A leucine on a loop, close to a helix bearing a lysine and a glutamate side by side, is the landmark of this site on the dog's large ribosomal subunit protein uL11. The binder is a nanobody, numbered sequentially along its chain rather than by an antibody scheme. Every structure and outcome here is a computed prediction, with no experiment to confirm it.

Target: MPPKFDPNEIKVVYLRCTGGEVGATSALAPKIGPLGLSPKKVGDDIAKATGDWKGLRITVKLTIQNRQAQIEVVPSASALIIKALKEPPRDRKKQKNIKHSGNITFDEIVNIARQMRHRSLARELSGTIKEILGTAQSVGCNVDGRHPHDIIDDINSGAVECPAS

Starting nanobody: QLQLVESGGGLVQPGGSLRLSCEASGSISGIDAMAWYRQAPGKQRELVAWIFSNGVTDYADSVKGRFTISRDNAKNTVYLQMNSLRPEDTAIYYCAARKDDPEDEAIHWGKGTPVTVSS

A model of the two together, with the target as the first chain:
């Protein structure tokens, strides 16, 4: 019987992992070993590719061809919000508290909306921003110290202006 | 597999009303947005109405004030109440759904339900 795989054929594999961590997952070897890839090398490459996501549960997409894997993080909207929450704020000093539990800026919401625009059902960026605000609400995150629903209301009323792109 | 099944389309006179339903079944976990699109003969498919899981909605300008999108989360069903129907509303209406799931990057489509507004 012919082999199950053709090295020149493009294969796509999705894996969940914790960002920045080294090691083969129990799911990795069965999925990529038959494709001629080293689970250890791929695990090390995933850890390198996911360094910006340290400690977060994320999904990576492996695009495999010619016994080589290209690795990219495929973020969900919720993952992008959670990642933004972990970045240190530029606050008033010292009293670090500063880590506002569950707060990000509206500019960060807009940036996430731009990243997610291609998956949006909304007809304009303002609608995509409302989608991301809805996700922020589900995560339990405030935006500029306000509840996301209040900002959605202000966008709908025109009190908050969204960029066109 | 996520399946979307539309119903409620038909023939109606101008000024009439129809209520479309779209039931999601199968792999429904992670759906965070649902929408209605329509496609008239010879035209591109266009967004009609959209609803996010937190209840936020949006509408095409051509249907504002006449159409209302709503959902019943317990039944995984989205509705489109279409009032004051006009001949230009004639189209095949498609239900669409999206997941906040990196492994499912696609917009999922139903088969469509035809709506004809004619005297």
């Amino acid at each position: 019987m012919p082999p199950k795989f053709d090295p020149n054929e493009i294969k796509v594999v999705y894996l969940r992992c914790t960002g920045g961590e080294v090691g083969a997952t129990s799911a990795l070897a069965p999925k990529i070993g038959p494709l001629g890839l080293s689970p250890k090398k791929v695990g090390d490459d995933i850890a390198k590719a996911t360094g910006d996501w340290k400690g977060l549960r994320i999904t990576v997409k492996l695009t495999i061809q010619n016994r080589q894997a290209q690795i990219e993080v495929v973020p969900s909207a919720s993952a992008l919000i959670i990642k933004a929450l972990k970045e240190p704020p530029r606050d008033r000093k010292k009293q670090k508290n500063i880590k506002h539990s569950g707060n990000i800026t509206f500019d960060e919401i807009v940036n996430i909306a731009r990243q997610m625009r291609h998956r949006s059902l909304a007809r304009e960026l303002s609608g995509t921003i409302k989608e991301i605000l809805g996700t922020a609400q589900s995560v339990g995150c405030n935006v500029d110290g306000r509840h996301p629903h209040d900002i959605i209301d202000d966008i709908n009323s025109g009190a908050v202006e969204c960029p066109a792109s | 597999q996520l399946q979307l099944v539309e119903s409620g389309g038909g023939l109606v006179q101008p000024g009439g009303s129809l209520r479309l339903s779209c039931e999601a079944s199968g792999s429904i976990s992670g759906i965070d947005a649902m929408a209605w699109y329509r496609q008239a003969p010879g035209k591109q498919r266009e967004l009609v109405a959209w609803i996010f899981s937190n209840g936020v909605t949006d509408y095409a300008d051509s249907v504002k004030g006449r159409f209302t999108i709503s959902r019943d989360n317990a039944k995984n069903t989205v509705y489109l109440q279409m009032n004051s129907l006009r001949p230009e509303d004639t189209a095949i209406y498609y239900c669409a759904a999206r997941k906040d799931d990196p492994e499912d990057e696609a917009i999922h489509w139903g088969k469509g339900t035809p709506v004809t507004v004619s005297s």

Mutations are always in the binder, and the residues they touch are the target's.

## Round 1: Trp50Thr + Glu103Trp

Trp50 in CDR2 lies against the target's Leu121 and Glu131, hydrogen-bonding to the latter, while Glu103 in CDR3 touches Tyr14. Adding these mutations should make binding weaker, so the start remains the running best.

The nanobody shifts. Thr50 keeps Leu121 but loses Glu131, and Trp103 spreads over Tyr14, Leu15 and Thr59. Losing the large ring at 50 may outweigh those gains.

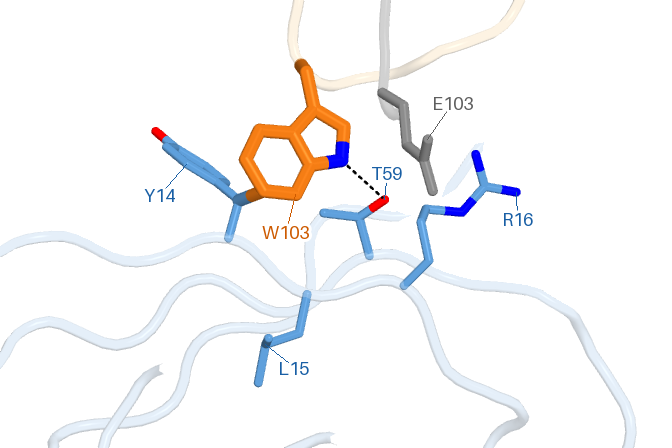
Glu103Trp near target Tyr14, Leu15 and Thr59, with the old binder laid onto the new pose, the old side chain gray, the new one orange and target residues blue. Here and below, any dashes link polar atoms that lie close in one sampled model; the discussion ignores those that don't recur across predictions.

## Round 2: Ser29Phe + Phe52Met + Glu105Leu

Ser29 in CDR1 has no steady partner, and Phe52 in CDR2 covers Glu131 and Gly134. Glu105 in CDR3 hydrogen-bonds to Tyr14, pairs with Lys61 and touches Val74 and Arg119. This variant is predicted to bind more tightly and becomes the running best.

Phe29 stays off the target, Met52 covers the same helical patch, and Leu105 rests on Tyr14. A nonpolar neighbor may suit that ring, though no mutation can be credited separately.

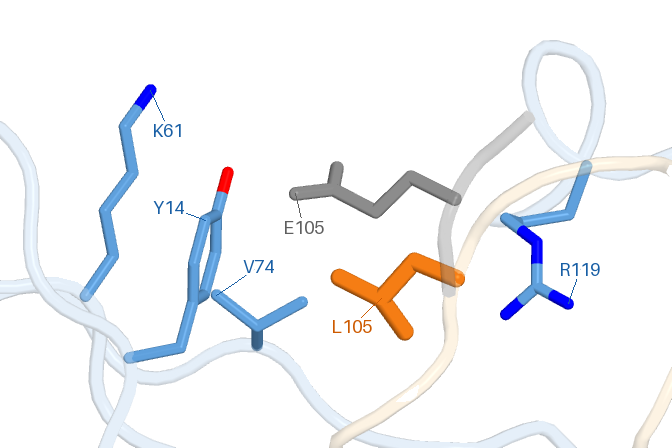
Glu105Leu with target Tyr14, Lys61, Val74 and Arg119.

## Round 3: Asp58Ser + Glu103His + Leu105Glu

Asp58 in CDR2 forms a salt bridge with Lys130, Glu103 now touches Arg16, and Leu105 meets Tyr14. Predicted affinity goes sharply down.

Ser58 offers Lys130 only a hydrogen bond, His103 lies on Tyr14 and Arg16, and Glu105 bonds to Tyr14 again. The lost charge pair and the return of an acid at 105 could both contribute.

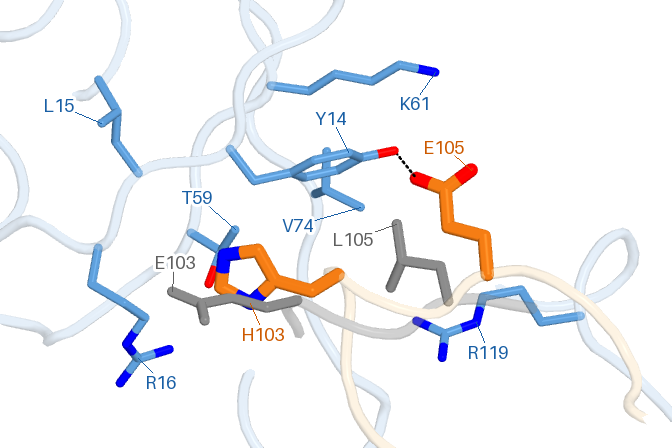
Glu103His + Leu105Glu with target Tyr14, Arg16 and Arg119.

## Round 4: Ser53Ile + Asp58Asn + Leu105Pro

Ser53 in CDR2 makes no lasting contact, Asp58 pairs with Lys130, and Leu105 sits on Tyr14. These changes should weaken binding.

Ile53 finds no partner, and Pro105 leaves Tyr14, only grazing Arg119. Asn58 still hydrogen-bonds to Lys130 but is neutral, which again hints that the charge matters.

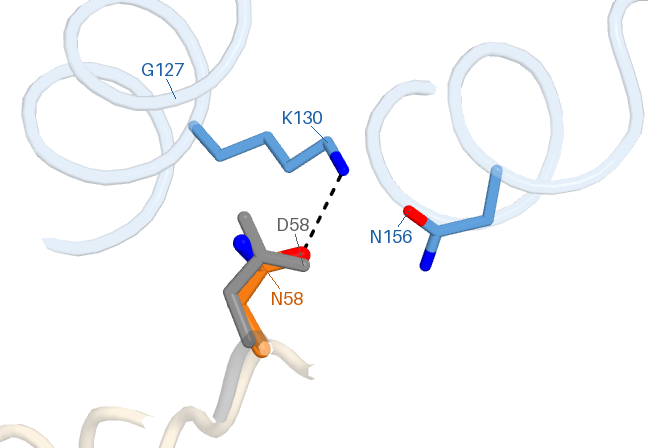
Asp58Asn with target Gly127, Lys130 and Asn156.

## Round 5: Trp50His + Lys99Asp

Trp50 spans Leu121, Lys130 and Glu131, and Lys99 in CDR3 makes a backbone hydrogen bond to Arg119. The mutant is expected to bind far more loosely.

No reliable arrangement of the complex emerges, so there are no new contacts to interpret. Histidine may be too small for this gap, but the charge reversal could also be responsible.

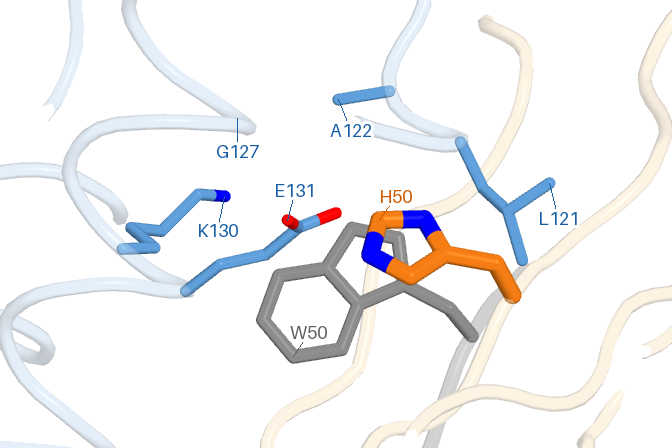
Trp50His with target Leu121, Lys130 and Glu131.

## Round 6: Trp50Ile + Met52Thr

Trp50 reaches from Leu121 to the helix where Met52 covers Glu131 and Gly134. Computed affinity drops steeply.

Ile50 touches only the loop, at Leu121 and Ala122, and Thr52 keeps only Glu131. These shorter side chains probably leave too much of the helix uncovered.

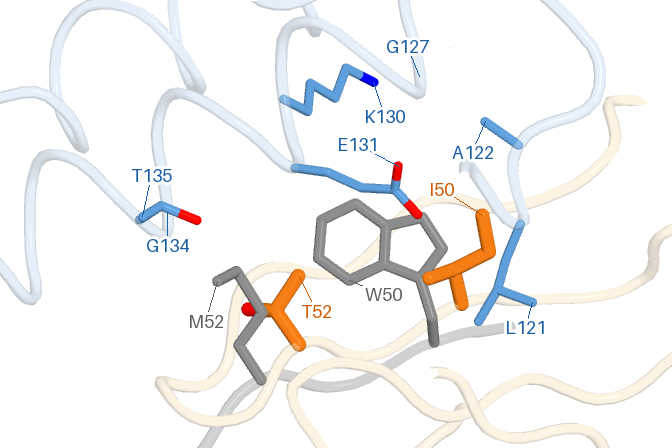
Trp50Ile + Met52Thr with target Leu121, Ala122, Glu131 and Gly134.

## Round 7: Trp50His + Val56Leu + Ile107Tyr

Trp50 and CDR3's Ile107 both lean on Leu121, while Val56 in CDR2 touches Ile152. Adding the three mutations should make binding much weaker.

Again the nanobody cannot be placed with confidence. Trp50His is shared with round 5 and is the natural suspect, although the two enlarged side chains might crowd the interface.

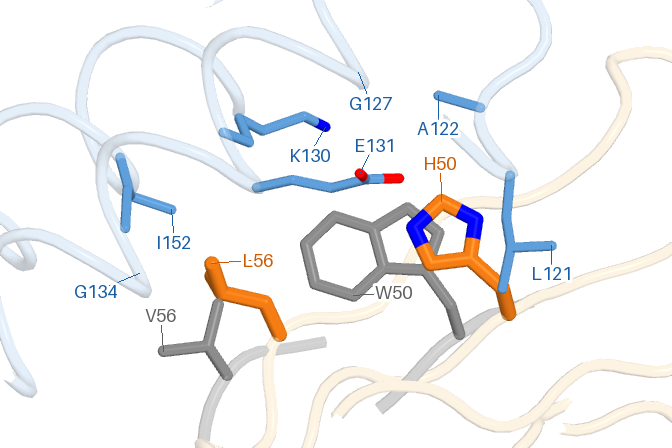
Trp50His + Val56Leu with target Leu121, Glu131 and Ile152.

## Round 8: Asp100Glu + Pro102Ala

In CDR3, Asp100 just brushes Ser76, while Pro102 touches Arg16 and Thr59, with a backbone hydrogen bond to the latter. This design is predicted to bind more tightly, and both mutations join the running best.

Glu100 settles against Ser76 and hydrogen-bonds to Ser78, Ala102 keeps the backbone bond, and the binder's Asp101 gains a salt bridge to Arg16. A longer acid and a freer backbone may together let the loop seat better.

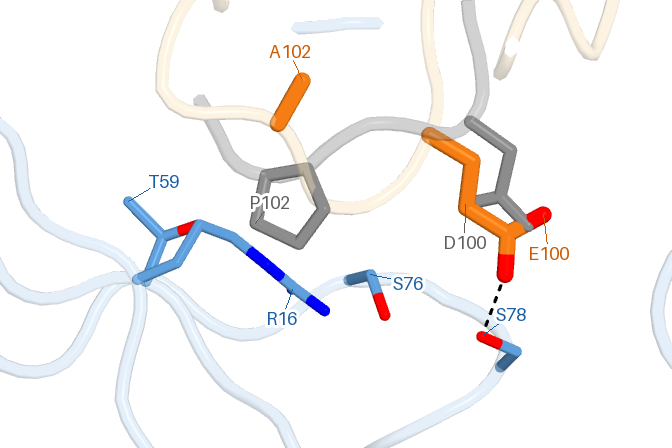
Asp100Glu + Pro102Ala with target Arg16, Thr59, Ser76 and Ser78.

## Round 9: Asp101Glu

Asp101 pairs with Arg16 and hydrogen-bonds to Ser76 and Ser78. Predicted affinity is essentially flat, so aspartate stays.

Glu101 keeps the salt bridge but loses both serines, while the binder's Tyr37 and Arg98 pick up Leu121. The charge may matter more than the exact reach.

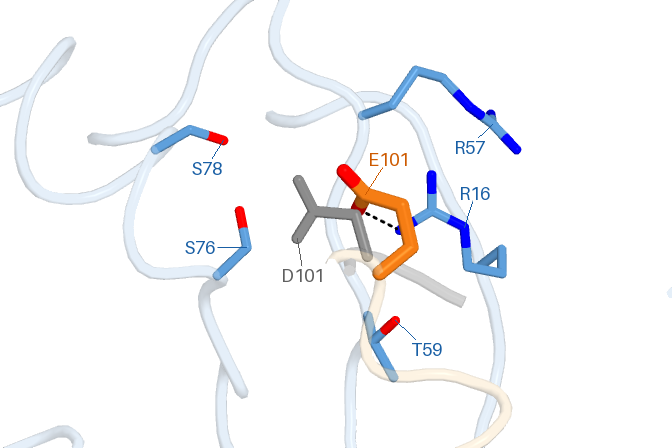
Asp101Glu with target Arg16, Ser76 and Ser78.

## Round 10: Arg98Phe + Ala102Tyr

Arg98 in CDR3 forms a salt bridge with Glu131 and bonds to the backbone of Arg119, while Ala102 holds Thr59 through its own backbone. These mutations should weaken binding greatly.

The modelled placement is too uncertain to explain why. Phenylalanine cannot replace the arginine's polar bonds, and tyrosine may be too bulky at 102.

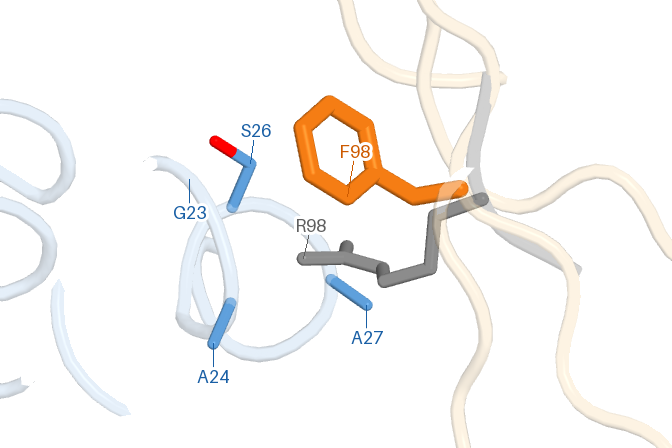
Arg98Phe with target Gly23, Ala24, Ser26 and Ala27, the old binder laid onto the new pose.

## Round 11: Leu105Tyr

Leu105 now nestles among Tyr14, Val74 and Arg119. The variant is expected to bind much like the running best, which keeps its leucine.

Tyr105 retains those neighbors and adds hydrogen bonds to His118 and Arg119, but the binder's Asp101 and Ala102 lose bonds of their own. A ring apparently fits, with gains and losses cancelling.

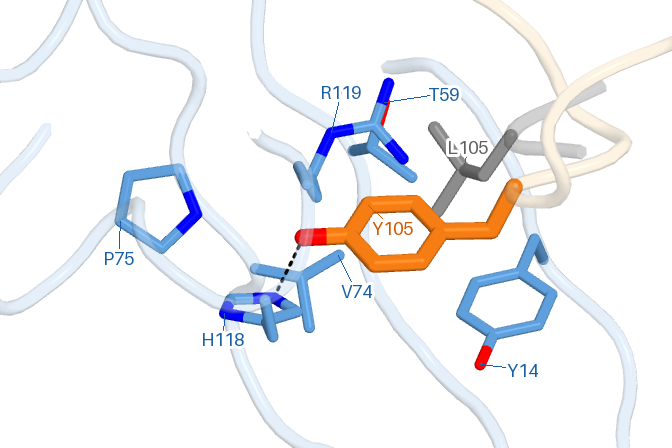
Leu105Tyr with target Tyr14, Val74, His118 and Arg119.

## Round 12: Asp58Glu + Arg98Gly + Glu100Leu

Asp58 and Arg98 pair with Lys130 and Glu131 respectively, and Glu100 engages Ser76 and Ser78. Computed affinity falls a long way.

In a shifted complex, Glu58 keeps its salt bridge, Gly98 only skims Leu121, and Leu100 moves against Met116, Arg119 and Glu131. Depriving Glu131 of its positive partner is a plausible cause, consistent with round 10.

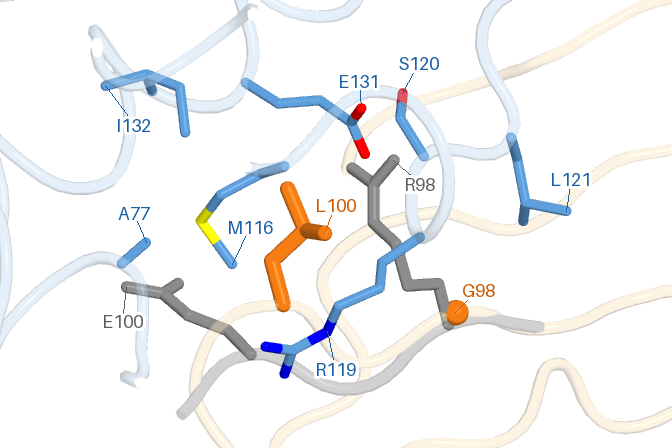
Arg98Gly + Glu100Leu with target Met116, Arg119, Leu121 and Glu131, the old binder laid onto the new pose.

## Round 13: Glu103Leu

Glu103 lies along Leu15 and Arg16 and forms a salt bridge with Lys31. Putting leucine here should leave binding about the same, and it is not kept.

Leu103 covers Tyr14, Leu15, Arg16 and Thr59, but the binder's Asp101 loses some of its hold on Arg16. Nonpolar contact seems able to stand in for the Lys31 bridge.

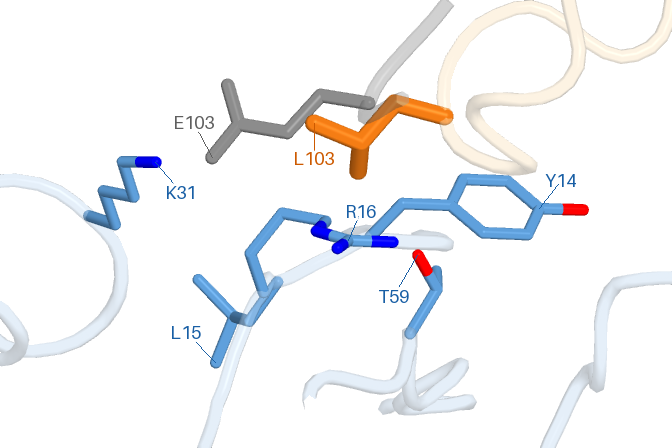
Glu103Leu with target Tyr14, Leu15, Arg16 and Lys31.

## Round 14: Met34Ile + Met52Arg

Met34 in CDR1 scarcely reaches Leu121, and Met52 lies over Glu131 and Gly134. This pair is predicted to bind far more loosely.

No trustworthy pose shows why. Despite the nearby glutamate, arginine may fit poorly against the helix, or Ile34 may disturb the nanobody's own packing.

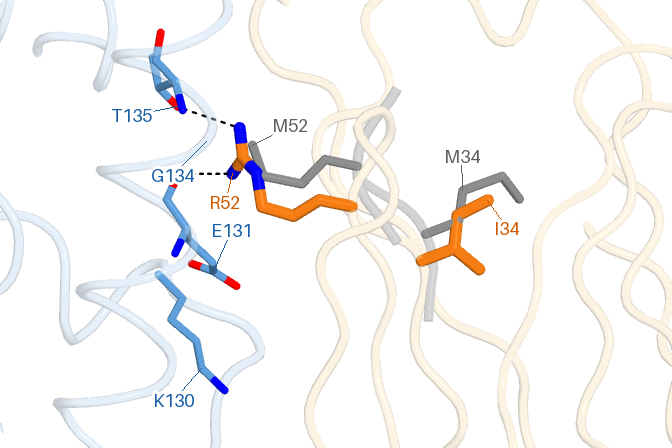
Met34Ile + Met52Arg with target Glu131, Gly134 and Thr135.

## Round 15: Glu103Val

Glu103 still touches Leu15 and Arg16 and pairs with Lys31. Predicted affinity goes up, and valine enters the running best.

Val103 sits on the strand formed by Tyr14, Leu15 and Arg16. Leucine reaches these too without benefit, so hydrophobicity alone is no explanation. Valine's compact shape may disturb the neighboring loop residues less.

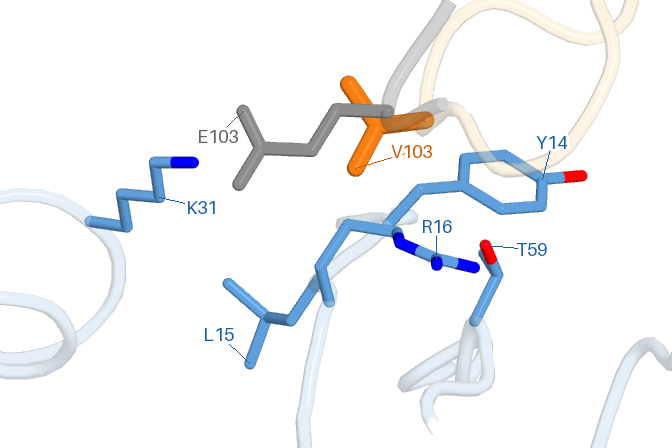
Glu103Val with target Tyr14, Leu15, Arg16 and Lys31.

## Round 16: Glu100Leu + Leu105Phe

Glu100 touches Ser76 and now bonds to the backbone of Ala77, while Leu105 contacts Tyr14, Val74 and Arg119. Adding these mutations should make binding much weaker.

Leu100 loses the hydrogen bond and hardly meets Ser76, whereas Phe105 keeps its neighbors and adds Thr59. Since tyrosine is tolerated at 105, losing the acid at 100 is the likelier cause.

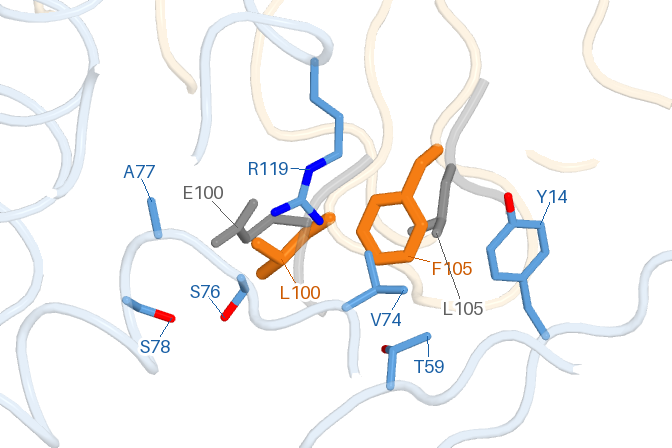
Glu100Leu + Leu105Phe with target Tyr14, Val74, Ser76 and Ala77.

## What this target wants

The best design overall comes from round 15. It carries Ser29Phe + Phe52Met + Asp100Glu + Pro102Ala + Glu103Val + Glu105Leu and is predicted to bind far more tightly than the start.

Final nanobody: QLQLVESGGGLVQPGGSLRLSCEASGSIFGIDAMAWYRQAPGKQRELVAWIMSNGVTDYADSVKGRFTISRDNAKNTVYLQMNSLRPEDTAIYYCAARKEDAVDLAIHWGKGTPVTVSS

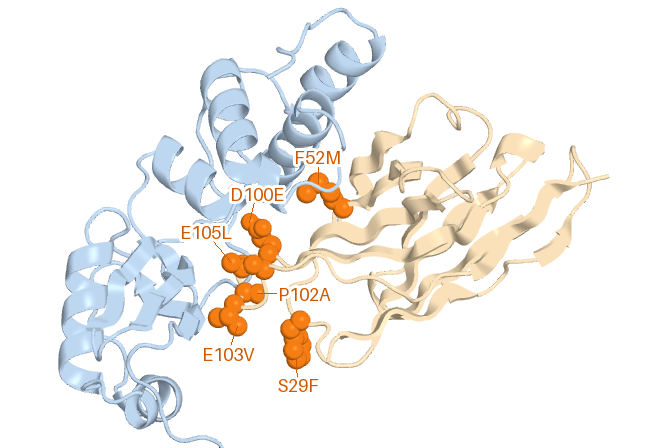
The final complex, with the target pale blue, the binder pale orange and side chains that differ from the start as orange spheres.

Around the target's Leu121 and the adjacent helix, the predictions favor tryptophan at binder position 50, a long uncharged side chain at 52, and complementary charges: an acid at 58 for Lys130 and arginine at 98 for Glu131. Further along CDR3, they favor glutamate at 100 near Ser76 and Ala77, either acid at 101 for Arg16, a small residue at 102, valine at 103 against the strand, and leucine or tyrosine at 105 beside Tyr14.

They disfavor designs that shrink Trp50, put arginine at 52, or remove the charges at 58, 98 or 100. Those warnings rest on combined mutations, and Glu103Val is the only predicted gain traced to a single change.